Reading a Binder Interface, Edit by Edit

The target is NADH dehydrogenase [ubiquinone] 1 alpha subcomplex assembly factor 3 from Hexacorallia, the group of corals and sea anemones. It helps assemble complex I of the mitochondrial respiratory chain. The chain used here may be only one domain of it.

Target sequence: MAAVCARRLLFTNTRSLPLVYRRFSNIEKESPQTTVKFVTDNDEGGKEIPPYVTKYSTQGFRVKNVKVFGSVAIIPDNFFHWKVQRPEEISPESLSLFTLTDPPTEIVVVGTGEKIVRLSPKVYKYMKENRILLEVQDTKNAAATFNFMLEEGRLVGAALIPPLTIKD

The binder is a minibinder of 88 residues, built mostly of helices.

Starting binder sequence: EDIRERNRKILDSYSFADLKAFGALLYRKLIRLKKRKGGKKEIKLLLMLMKIMAERFEKEAENEEDEEKKEMYKEIAEIIREIIEEFQ

Structure prediction before any mutation:
Amino acid sequence: MAAVCARRLLFTNTRSLPLVYRRFSNIEKESPQTTVKFVTDNDEGGKEIPPYVTKYSTQGFRVKNVKVFGSVAIIPDNFFHWKVQRPEEISPESLSLFTLTDPPTEIVVVGTGEKIVRLSPKVYKYMKENRILLEVQDTKNAAATFNFMLEEGRLVGAALIPPLTIKD
Amino acid sequence: EDIRERNRKILDSYSFADLKAFGALLYRKLIRLKKRKGGKKEIKLLLMLMKIMAERFEKEAENEEDEEKKEMYKEIAEIIREIIEEFQ
Repeated sequence: MAAVCARRLLFTNTRSLPLVYRRFSNIEKESPQTTVKFVTDNDEGGKEIPPYVTKYSTQGFRVKNVKVFGSVAIIPDNFFHWKVQRPEEISPESLSLFTLTDPPTEIVVVGTGEKIVRLSPKVYKYMKENRILLEVQDTKNAAATFNFMLEEGRLVGAALIPPLTIKD
Repeated sequence: EDIRERNRKILDSYSFADLKAFGALLYRKLIRLKKRKGGKKEIKLLLMLMKIMAERFEKEAENEEDEEKKEMYKEIAEIIREIIEEFQ
């Protein structure tokens, strides 16, 4: 029982692209594969695509074809519900995800919501110590910057807080 | 301790639903560190984080009424603990 499920699913270390979201959204046996392909950000096609941010709102984000309520943390091959709701909650611990990636993340774009908010000095120090460039912007611009860098093939991450209001 | 509190803050930054995927990242990092000379201290720190992850899956299993989900959480915790033993 234990050996059938867990070692193949949890620890296929290089090819398990967004396995977590498929598994949790389809807890029944919808797609039991150890490796899954992304759907496109424009439709339900089977083509693998990077995790572009395609929409944002005061409620959250759409990453590929998945709606994420609240804040989101994104790496090139996965995305996570980020439980940081305000910029002052951002800490070295909340950004540690980006130090755990393989290959290493080179730059993280942080979206602080409606407007740019400076982060704690500890955060800037932490990211510098881990050789990760930190780019802090309002969330609208952060999403665009992230998508641009991701399209260029950069090892980029994003940590985005929904804006309080949508201006446009 | 201070390290244990830091590790709780790390895991608290993500939903429980995402912790399995987070564990996969940690495991990949452990494998990479094992191949490199001198990664012993960093491996120890990651194993401490993985211990807290195992505890969370074990606790969630205790509170879970759905028998299939309960067994899944137990299985995940067991695998995490097997990895910890492998790298100690």

Everything below, structures and binding outcomes alike, comes from computation; nothing has been measured in a laboratory.

The site on the target mixes greasy and charged surface. F80, L97 and L100 form a nonpolar patch, with I75 and W82 nearby. Around it lie acidic residues (E28, D77, E93, D102) and the basic K83. The target's F11, Y21 and F24 add aromatic surface. In the starting model, the binder's helix 2 lies at the center of the contact, with helix 1, the loop after it and helix 4 contributing around it.

Each mutant below is made from the template, meaning the best design so far. Its edits are carried forward only if it becomes the new template. Try to answer each question before reading on.

1. Suppose S15A/A17D were introduced into the binder. What would happen to its binding? Prediction: it would likely improve, and the mutant becomes the new template, carrying both edits. Position 15 lies in the loop before helix 2, and position 17 is in that helix. S15 only grazes the target's H81 and K83, whereas A15 rests on H81 and pairs with it through a backbone hydrogen bond. A17 has a glancing contact with the target's V20, and D17 has no lasting one. The firmer contact at H81 may help, but the two edits are not separated.

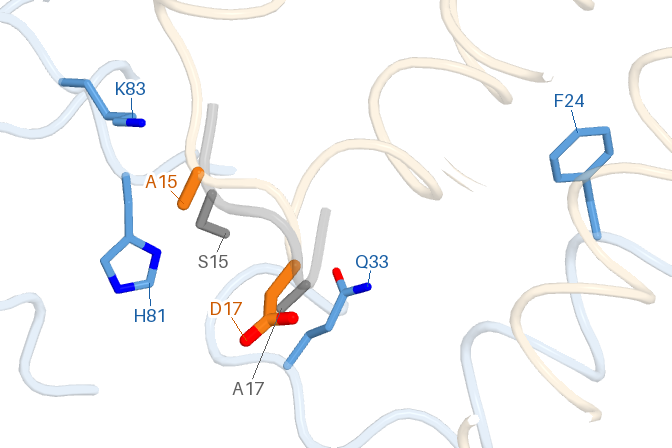
Close-up of S15A and A17D, with the old side chains gray, the new ones orange and the target's F24, Q33, H81 and K83 blue. Dashes in these pictures mark polar contacts in a single prediction; the description keeps to bonds found in a majority of the models.

2. Would one anticipate the Y14F/A24I/R32S mutant to bind the target less well than the template? Prediction: no, comparable binding is anticipated, so the template stays. Y14, in the loop, touches the target's W82 and L97, and its side chain hydrogen-bonds to the backbone of S94 and L97. F14 lacks the hydroxyl but still meets F80 and L97. On helix 2, I24 gains the target's Y21, F24 and F38, while S32 replaces a salt bridge to D102 with a hydrogen bond. Keeping an aromatic ring at 14 probably preserves much of that contact.

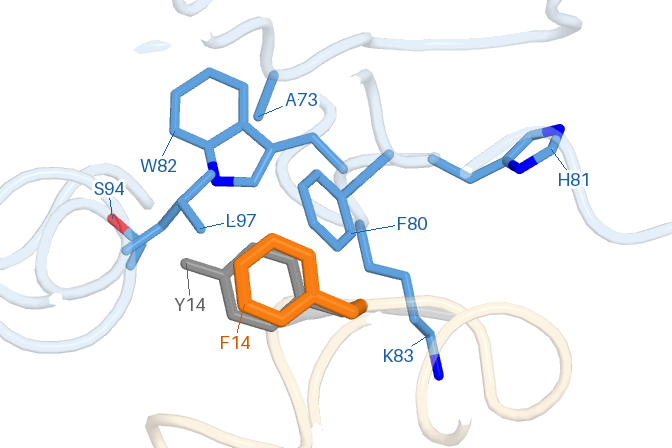
Close-up of Y14F, with the target's A73, F80, H81, W82, K83, S94 and L97.

3. Describe the change in predicted affinity resulting from A15P/E82S. Prediction: affinity holds steady, and the template is unchanged. In the loop, P15 loses the backbone hydrogen bond to the target's H81 but touches both H81 and K83. Position 82, on helix 4, has no lasting contact before or after. Y14 also loses its contacts with W82, S94 and L97, while K29 gains a hydrogen bond to the backbone of T101. The contacts do not show why these losses cost so little.

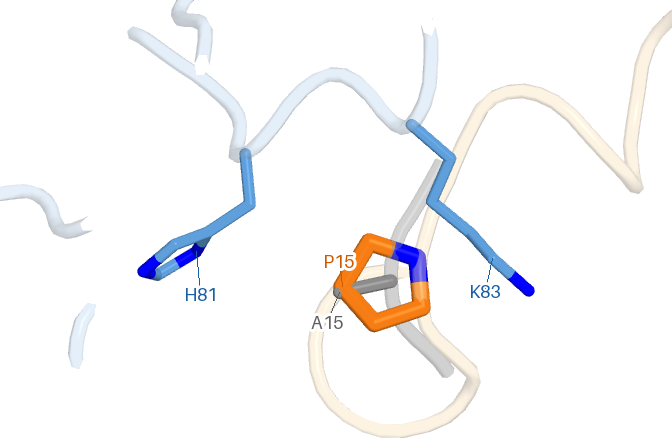
Close-up of A15P, with the target's H81 and K83.

4. Does R6M/E71K undermine what the template already does well against the target? Prediction: no, it keeps pace, though it does not replace the template. R6, on helix 1, lies against the target's E93, and M6 does the same without the positive charge. Position 71, on helix 4, touches nothing steadily in either form. Elsewhere, A21 and L25 lose contact with F80, L25 also leaves I75, and A24 gains the target's F24. The charge at position 6 is probably not essential.

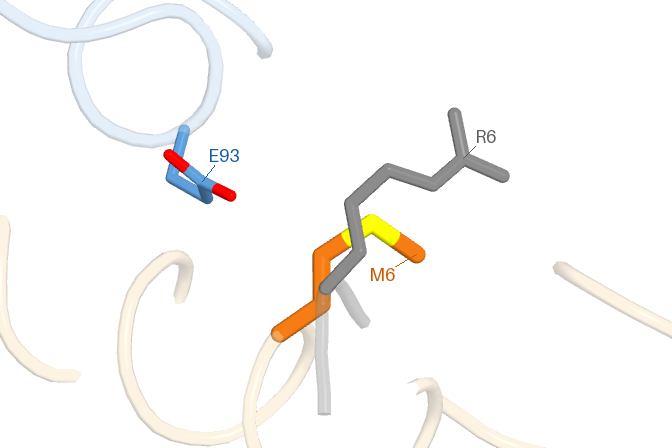
Close-up of R6M, with the target's E93.

5. If you tried A15T/L26A in the binder, what outcome for binding would you anticipate? Prediction: a decline, and a large one; the template stays. T15 loses the backbone hydrogen bond to the target's H81, though it touches H81 and K83. On helix 2, L26 rests on the target's L100, and A26 has no lasting contact there. Proline at 15 loses the same hydrogen bond without a predicted penalty, so the shortened side chain at 26 is the likelier cause. The pair is not separated, so this remains an inference.

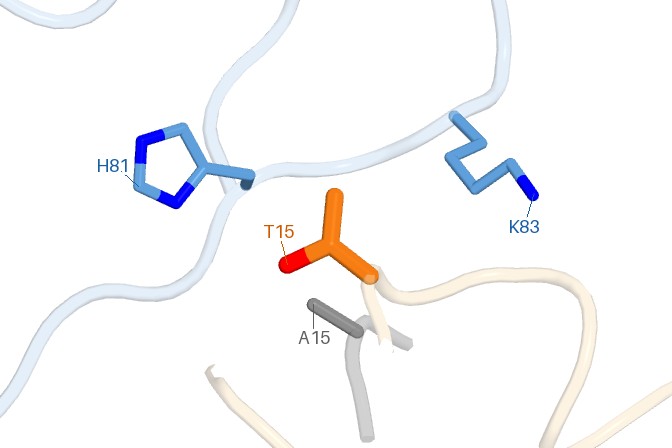
Close-up of A15T, with the target's H81 and K83.

6. Does Y14A/Y27F/R28Y confer improved recognition of the target? Prediction: no, recognition worsens severely, and the template stays. The model gives no reliable placement for this mutant, so its new contacts cannot be read. In the template, Y14 touches the target's W82 and L97 and hydrogen-bonds to the backbone of S94 and L97. On helix 2, Y27 touches Y21, and R28 lightly meets D77 and D102. Alanine at 14 removes the whole ring, a plausible source of harm, but three edits arrive together.

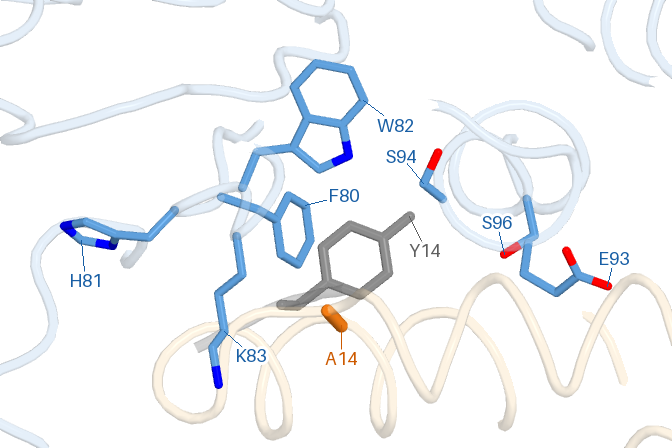
Close-up of Y14A, the mutant laid onto the earlier design's pose, with the target's F80, H81, W82, K83, E93, S94 and S96.

7. Suppose R6F/L25V/E42R were introduced into the binder. What would happen to its binding? Prediction: it would likely improve, and all three edits join S15A/A17D in the new template. On helix 1, R6 meets only the target's E93, while F6 reaches P92, E93 and Y126. On helix 2, V25 exchanges the target's I75 and F80 for T101. Position 42, on helix 3, has no steady contact in either form. R28 also gains contact with D102. The broader nonpolar contact at 6 may contribute, but no edit is tested alone.

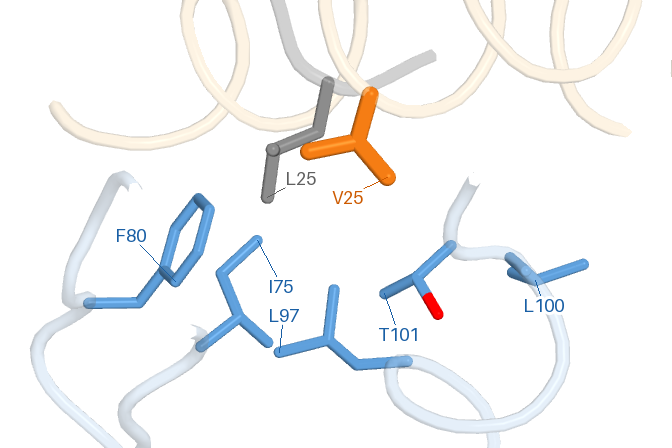
Close-up of L25V, with the target's I75, F80, L97, L100 and T101.

8. Would one anticipate the D66T/E75M mutant to bind the target less well than the template? Prediction: no, comparable binding is anticipated, and the template stays. Position 66, in a loop, touches nothing steadily before or after. E75, on helix 4, touches the target's I27, and M75 loses that contact. Meanwhile V25 gains L97 and I79 gains L10. A charged side chain against a nonpolar one is probably a small loss.

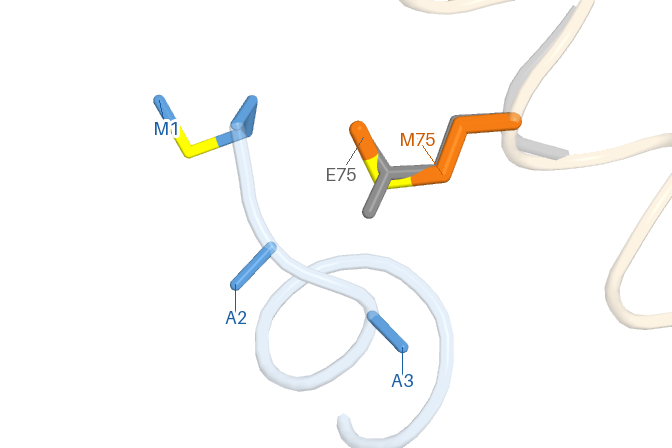
Close-up of E75M, the old binder laid onto the new pose, with the target's M1, A2 and A3.

9. Describe the change in predicted affinity resulting from S13Y/K20M/R28H. Prediction: affinity falls, and the template stays. On helix 1, Y13 keeps the backbone hydrogen bond with the target's K83 and adds V84, E93 and a hydrogen bond to S91. On helix 2, M20 gives up a salt bridge to E28 and a hydrogen bond to the backbone of F24, finding L10 and L17 instead. H28 loses D77 and D102 and touches F38. Losing two basic side chains that face acidic residues may outweigh the gains at 13, though the edits are not isolated.

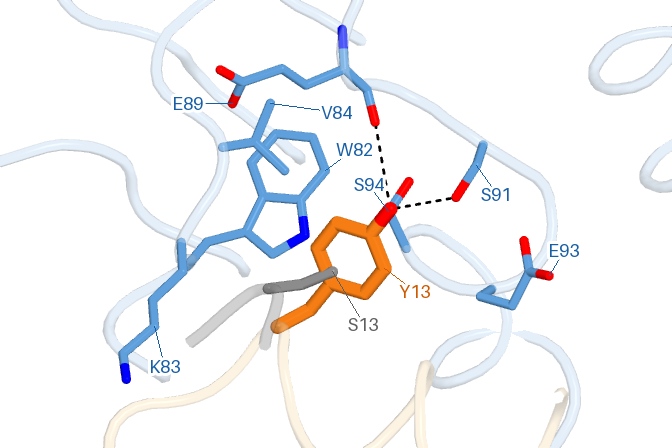
Close-up of S13Y, with the target's W82, K83, V84, E89, S91, E93 and S94.

10. Does F22H/K69E undermine what the template already does well against the target? Prediction: yes, it undermines it badly, and the template stays. F22, on helix 2, lies against the target's F80, L97 and L100. H22 merely grazes F80 and L97, and K29 loses L100 as well. Position 69, on helix 4, has no steady contact in either form, so F22H is the likelier cause. Histidine is smaller and more polar than phenylalanine, which probably suits this greasy patch poorly.

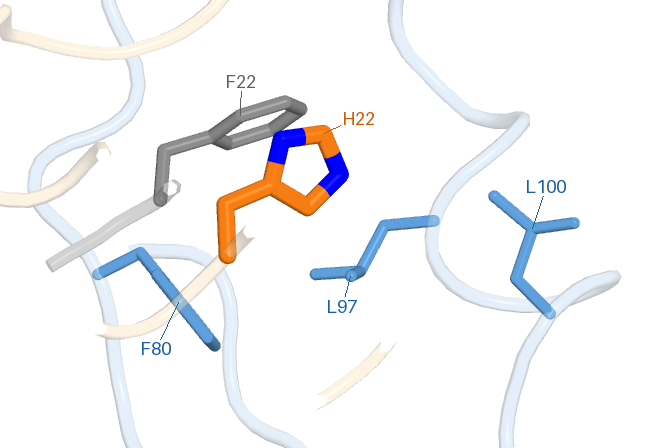
Close-up of F22H, with the target's F80, L97 and L100.

11. If you tried R28F/K29R in the binder, what outcome for binding would you anticipate? Prediction: a decline, so the template stays. Both positions are on helix 2. R28 forms a salt bridge with the target's D77, hydrogen-bonds to the backbone of D102 and lies against D102. F28 only skims T12. R29 keeps what K29 had, namely contact with L100 and a hydrogen bond to the backbone of T101. The loss at 28 is therefore the likelier cause, since phenylalanine has no charge to offer the aspartates.

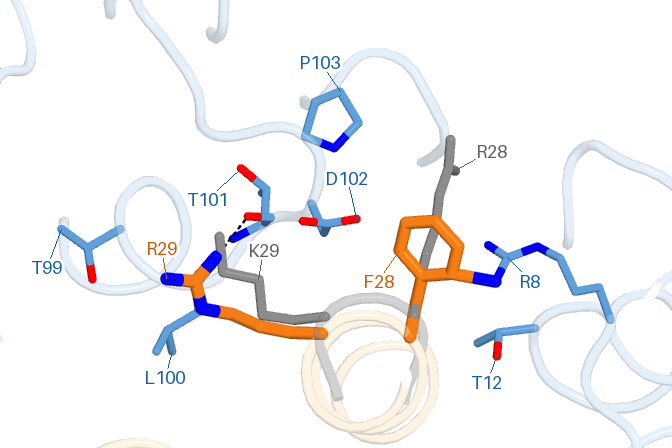
Close-up of R28F and K29R, with the target's R8, T12, T99, L100, T101, D102 and P103.

12. Does A15S/A21L confer improved recognition of the target? Prediction: no; recognition is unaffected, and the template stays. S15, in the loop, keeps the backbone hydrogen bond with the target's H81 but loses the side-chain contact. On helix 2, A21 touches only F80, while L21 reaches T14, N78 and F80. K20 also gains L10. The contacts do not explain why the larger side chain at 21 brings no predicted gain.

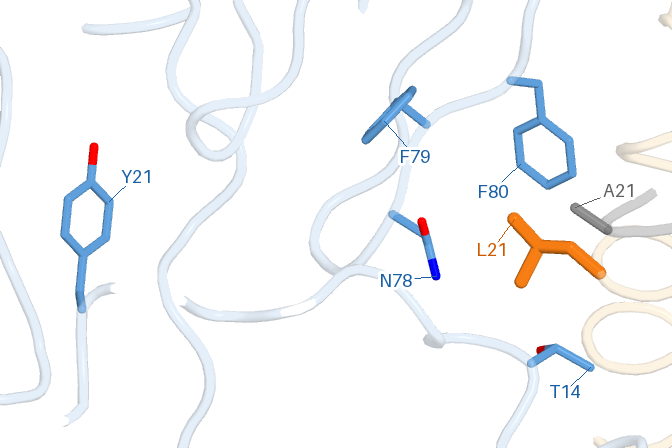
Close-up of A21L, with the target's T14, Y21, N78, F79 and F80.

13. Suppose E68M/K69R were introduced into the binder. What would happen to its binding? Prediction: probably little change at all, and the template stays. Both positions are on helix 4. E68 makes only slight contact with the target's K29, and M68 makes none that lasts. Position 69 touches nothing steadily as lysine or arginine. V25 gains L97 and I79 gains R7. These two positions probably lie too far out of the interface to matter much.

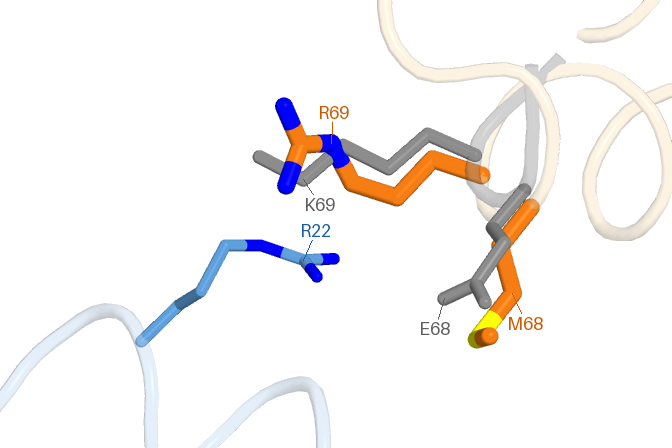
Close-up of E68M and K69R, the old binder laid onto the new pose, with the target's R22.

14. Would one anticipate the A15L/D66E/I76V mutant to bind the target less well than the template? Prediction: no, comparable binding is anticipated, and the template stays. L15, in the loop, keeps both the backbone hydrogen bond and the contact with the target's H81. E66, also in a loop, comes near the target's E30, which carries the same charge. Position 76, on helix 4, has no steady contact either way. The loop apparently has room for a larger side chain at 15, without a predicted benefit.

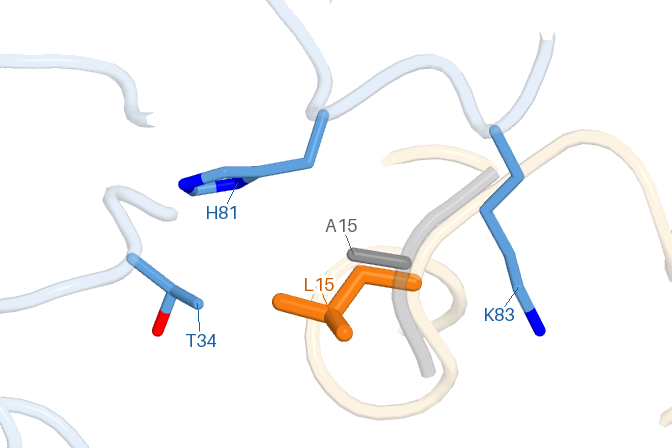
Close-up of A15L, with the target's T34, H81 and K83.

15. Describe the change in predicted affinity resulting from R28K/R32S. Prediction: affinity holds steady, and the template stays. On helix 2, K28 keeps everything R28 has: the salt bridge to the target's D77, the hydrogen bond to the backbone of D102 and the contact with D102. S32 loses a salt bridge to D102 but hydrogen-bonds to it instead. K20 and I79 both gain I27. The positive charge that lysine shares with arginine probably explains why position 28 tolerates the swap.

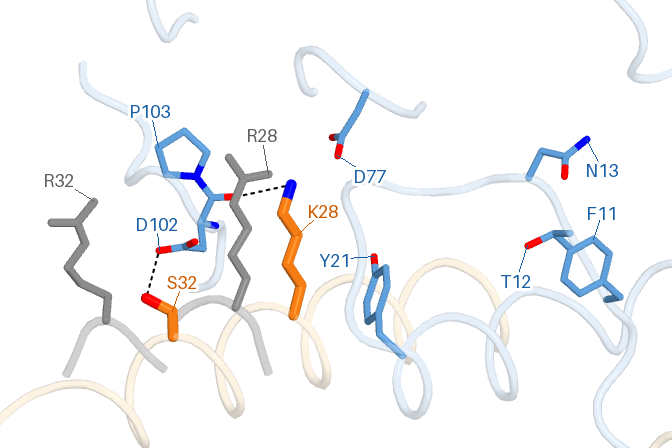
Close-up of R28K and R32S, with the target's F11, T12, N13, Y21, D77, D102 and P103.

16. Does V25A/K34V/K69R undermine what the template already does well against the target? Prediction: yes, it undermines it severely, and the template stays. V25, on helix 2, touches the target's T101, whereas A25 makes only faint contact with L100. R28 also loses D102. Positions 34, on helix 2, and 69, on helix 4, have no steady contact before or after, and K69R also appears in mutant 13 without a predicted cost. Alanine is probably too small at 25, though K34V is not tested separately.

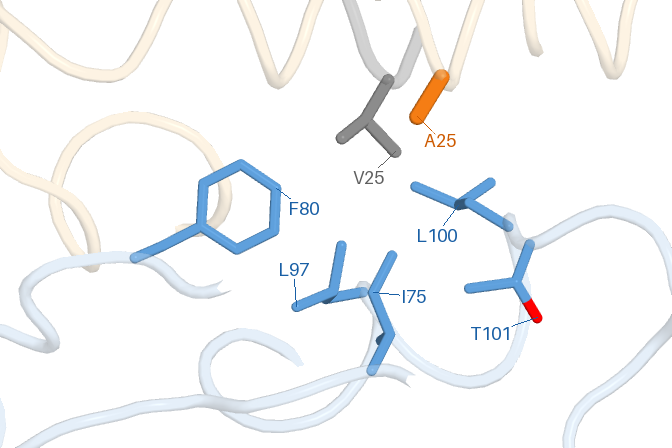
Close-up of V25A, with the target's I75, F80, L97, L100 and T101.

17. If you tried R28F/E82D/I83M in the binder, what outcome for binding would you anticipate? Prediction: a decline, and the template stays. F28, on helix 2, loses D77 and D102 and just brushes the target's R23. On helix 4, D82 gains a salt bridge with R8, and M83 trades F11 for C5 and L9. V25 loses T101. The new salt bridge apparently does not make up for the rest. Losing the charge at 28 is a likely contributor, as in mutant 11.

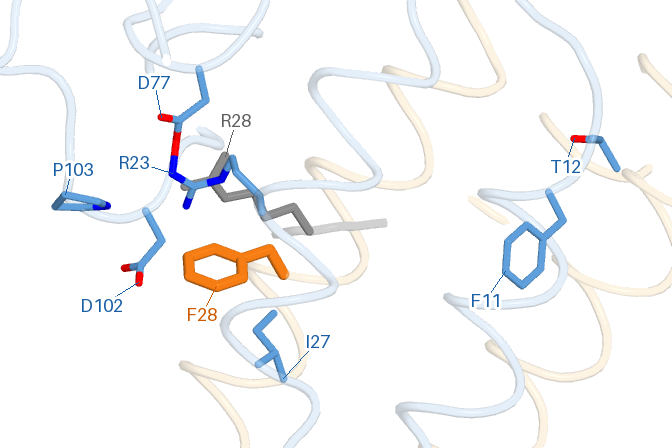
Close-up of R28F, with the target's F11, T12, R23, I27, D77, D102 and P103.

The best design is the template set by mutant 7. It carries R6F, S15A, A17D, L25V and E42R, and is predicted to bind far better than the starting binder.

Final binder sequence: EDIREFNRKILDSYAFDDLKAFGAVLYRKLIRLKKRKGGKKRIKLLLMLMKIMAERFEKEAENEEDEEKKEMYKEIAEIIREIIEEFQ

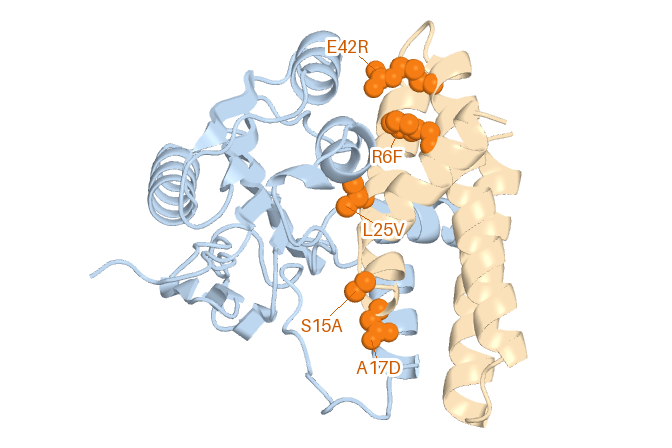
The whole final complex, target pale blue and binder pale orange, with the side chains that differ from the start as orange spheres.

What this target wants from a binder

The predictions favor a helix 2 that is greasy where it meets the target's F80, L97 and L100, and basic where it meets D77 and D102. F22 should stay a large aromatic, since histidine there is predicted to be very costly. Keep L26, and keep valine or leucine at 25; alanine at either position appears only in mutants predicted to do far worse, though always with other edits.

Position 28 needs a positive charge. Lysine serves as well as arginine, while every mutant with phenylalanine, histidine or tyrosine there is predicted to do worse. K20, facing E28, may matter in the same way, but it is never tested alone. Position 32 is more forgiving, since serine still reaches D102.

At position 14, keep an aromatic ring: phenylalanine is tolerated, and alanine appears only in a failed combination. Position 6 accepts nonpolar side chains, and phenylalanine comes with a predicted gain. Position 15 takes alanine, serine, proline or leucine, so its exact side chain seems secondary, and A17D may deserve some credit for the first gain.

Much of helix 4 that faces away from the contact, such as 68 and 69, tolerates change but offers little. Above all, avoid trimming the greasy side chains of helix 2 or removing the charge at 28.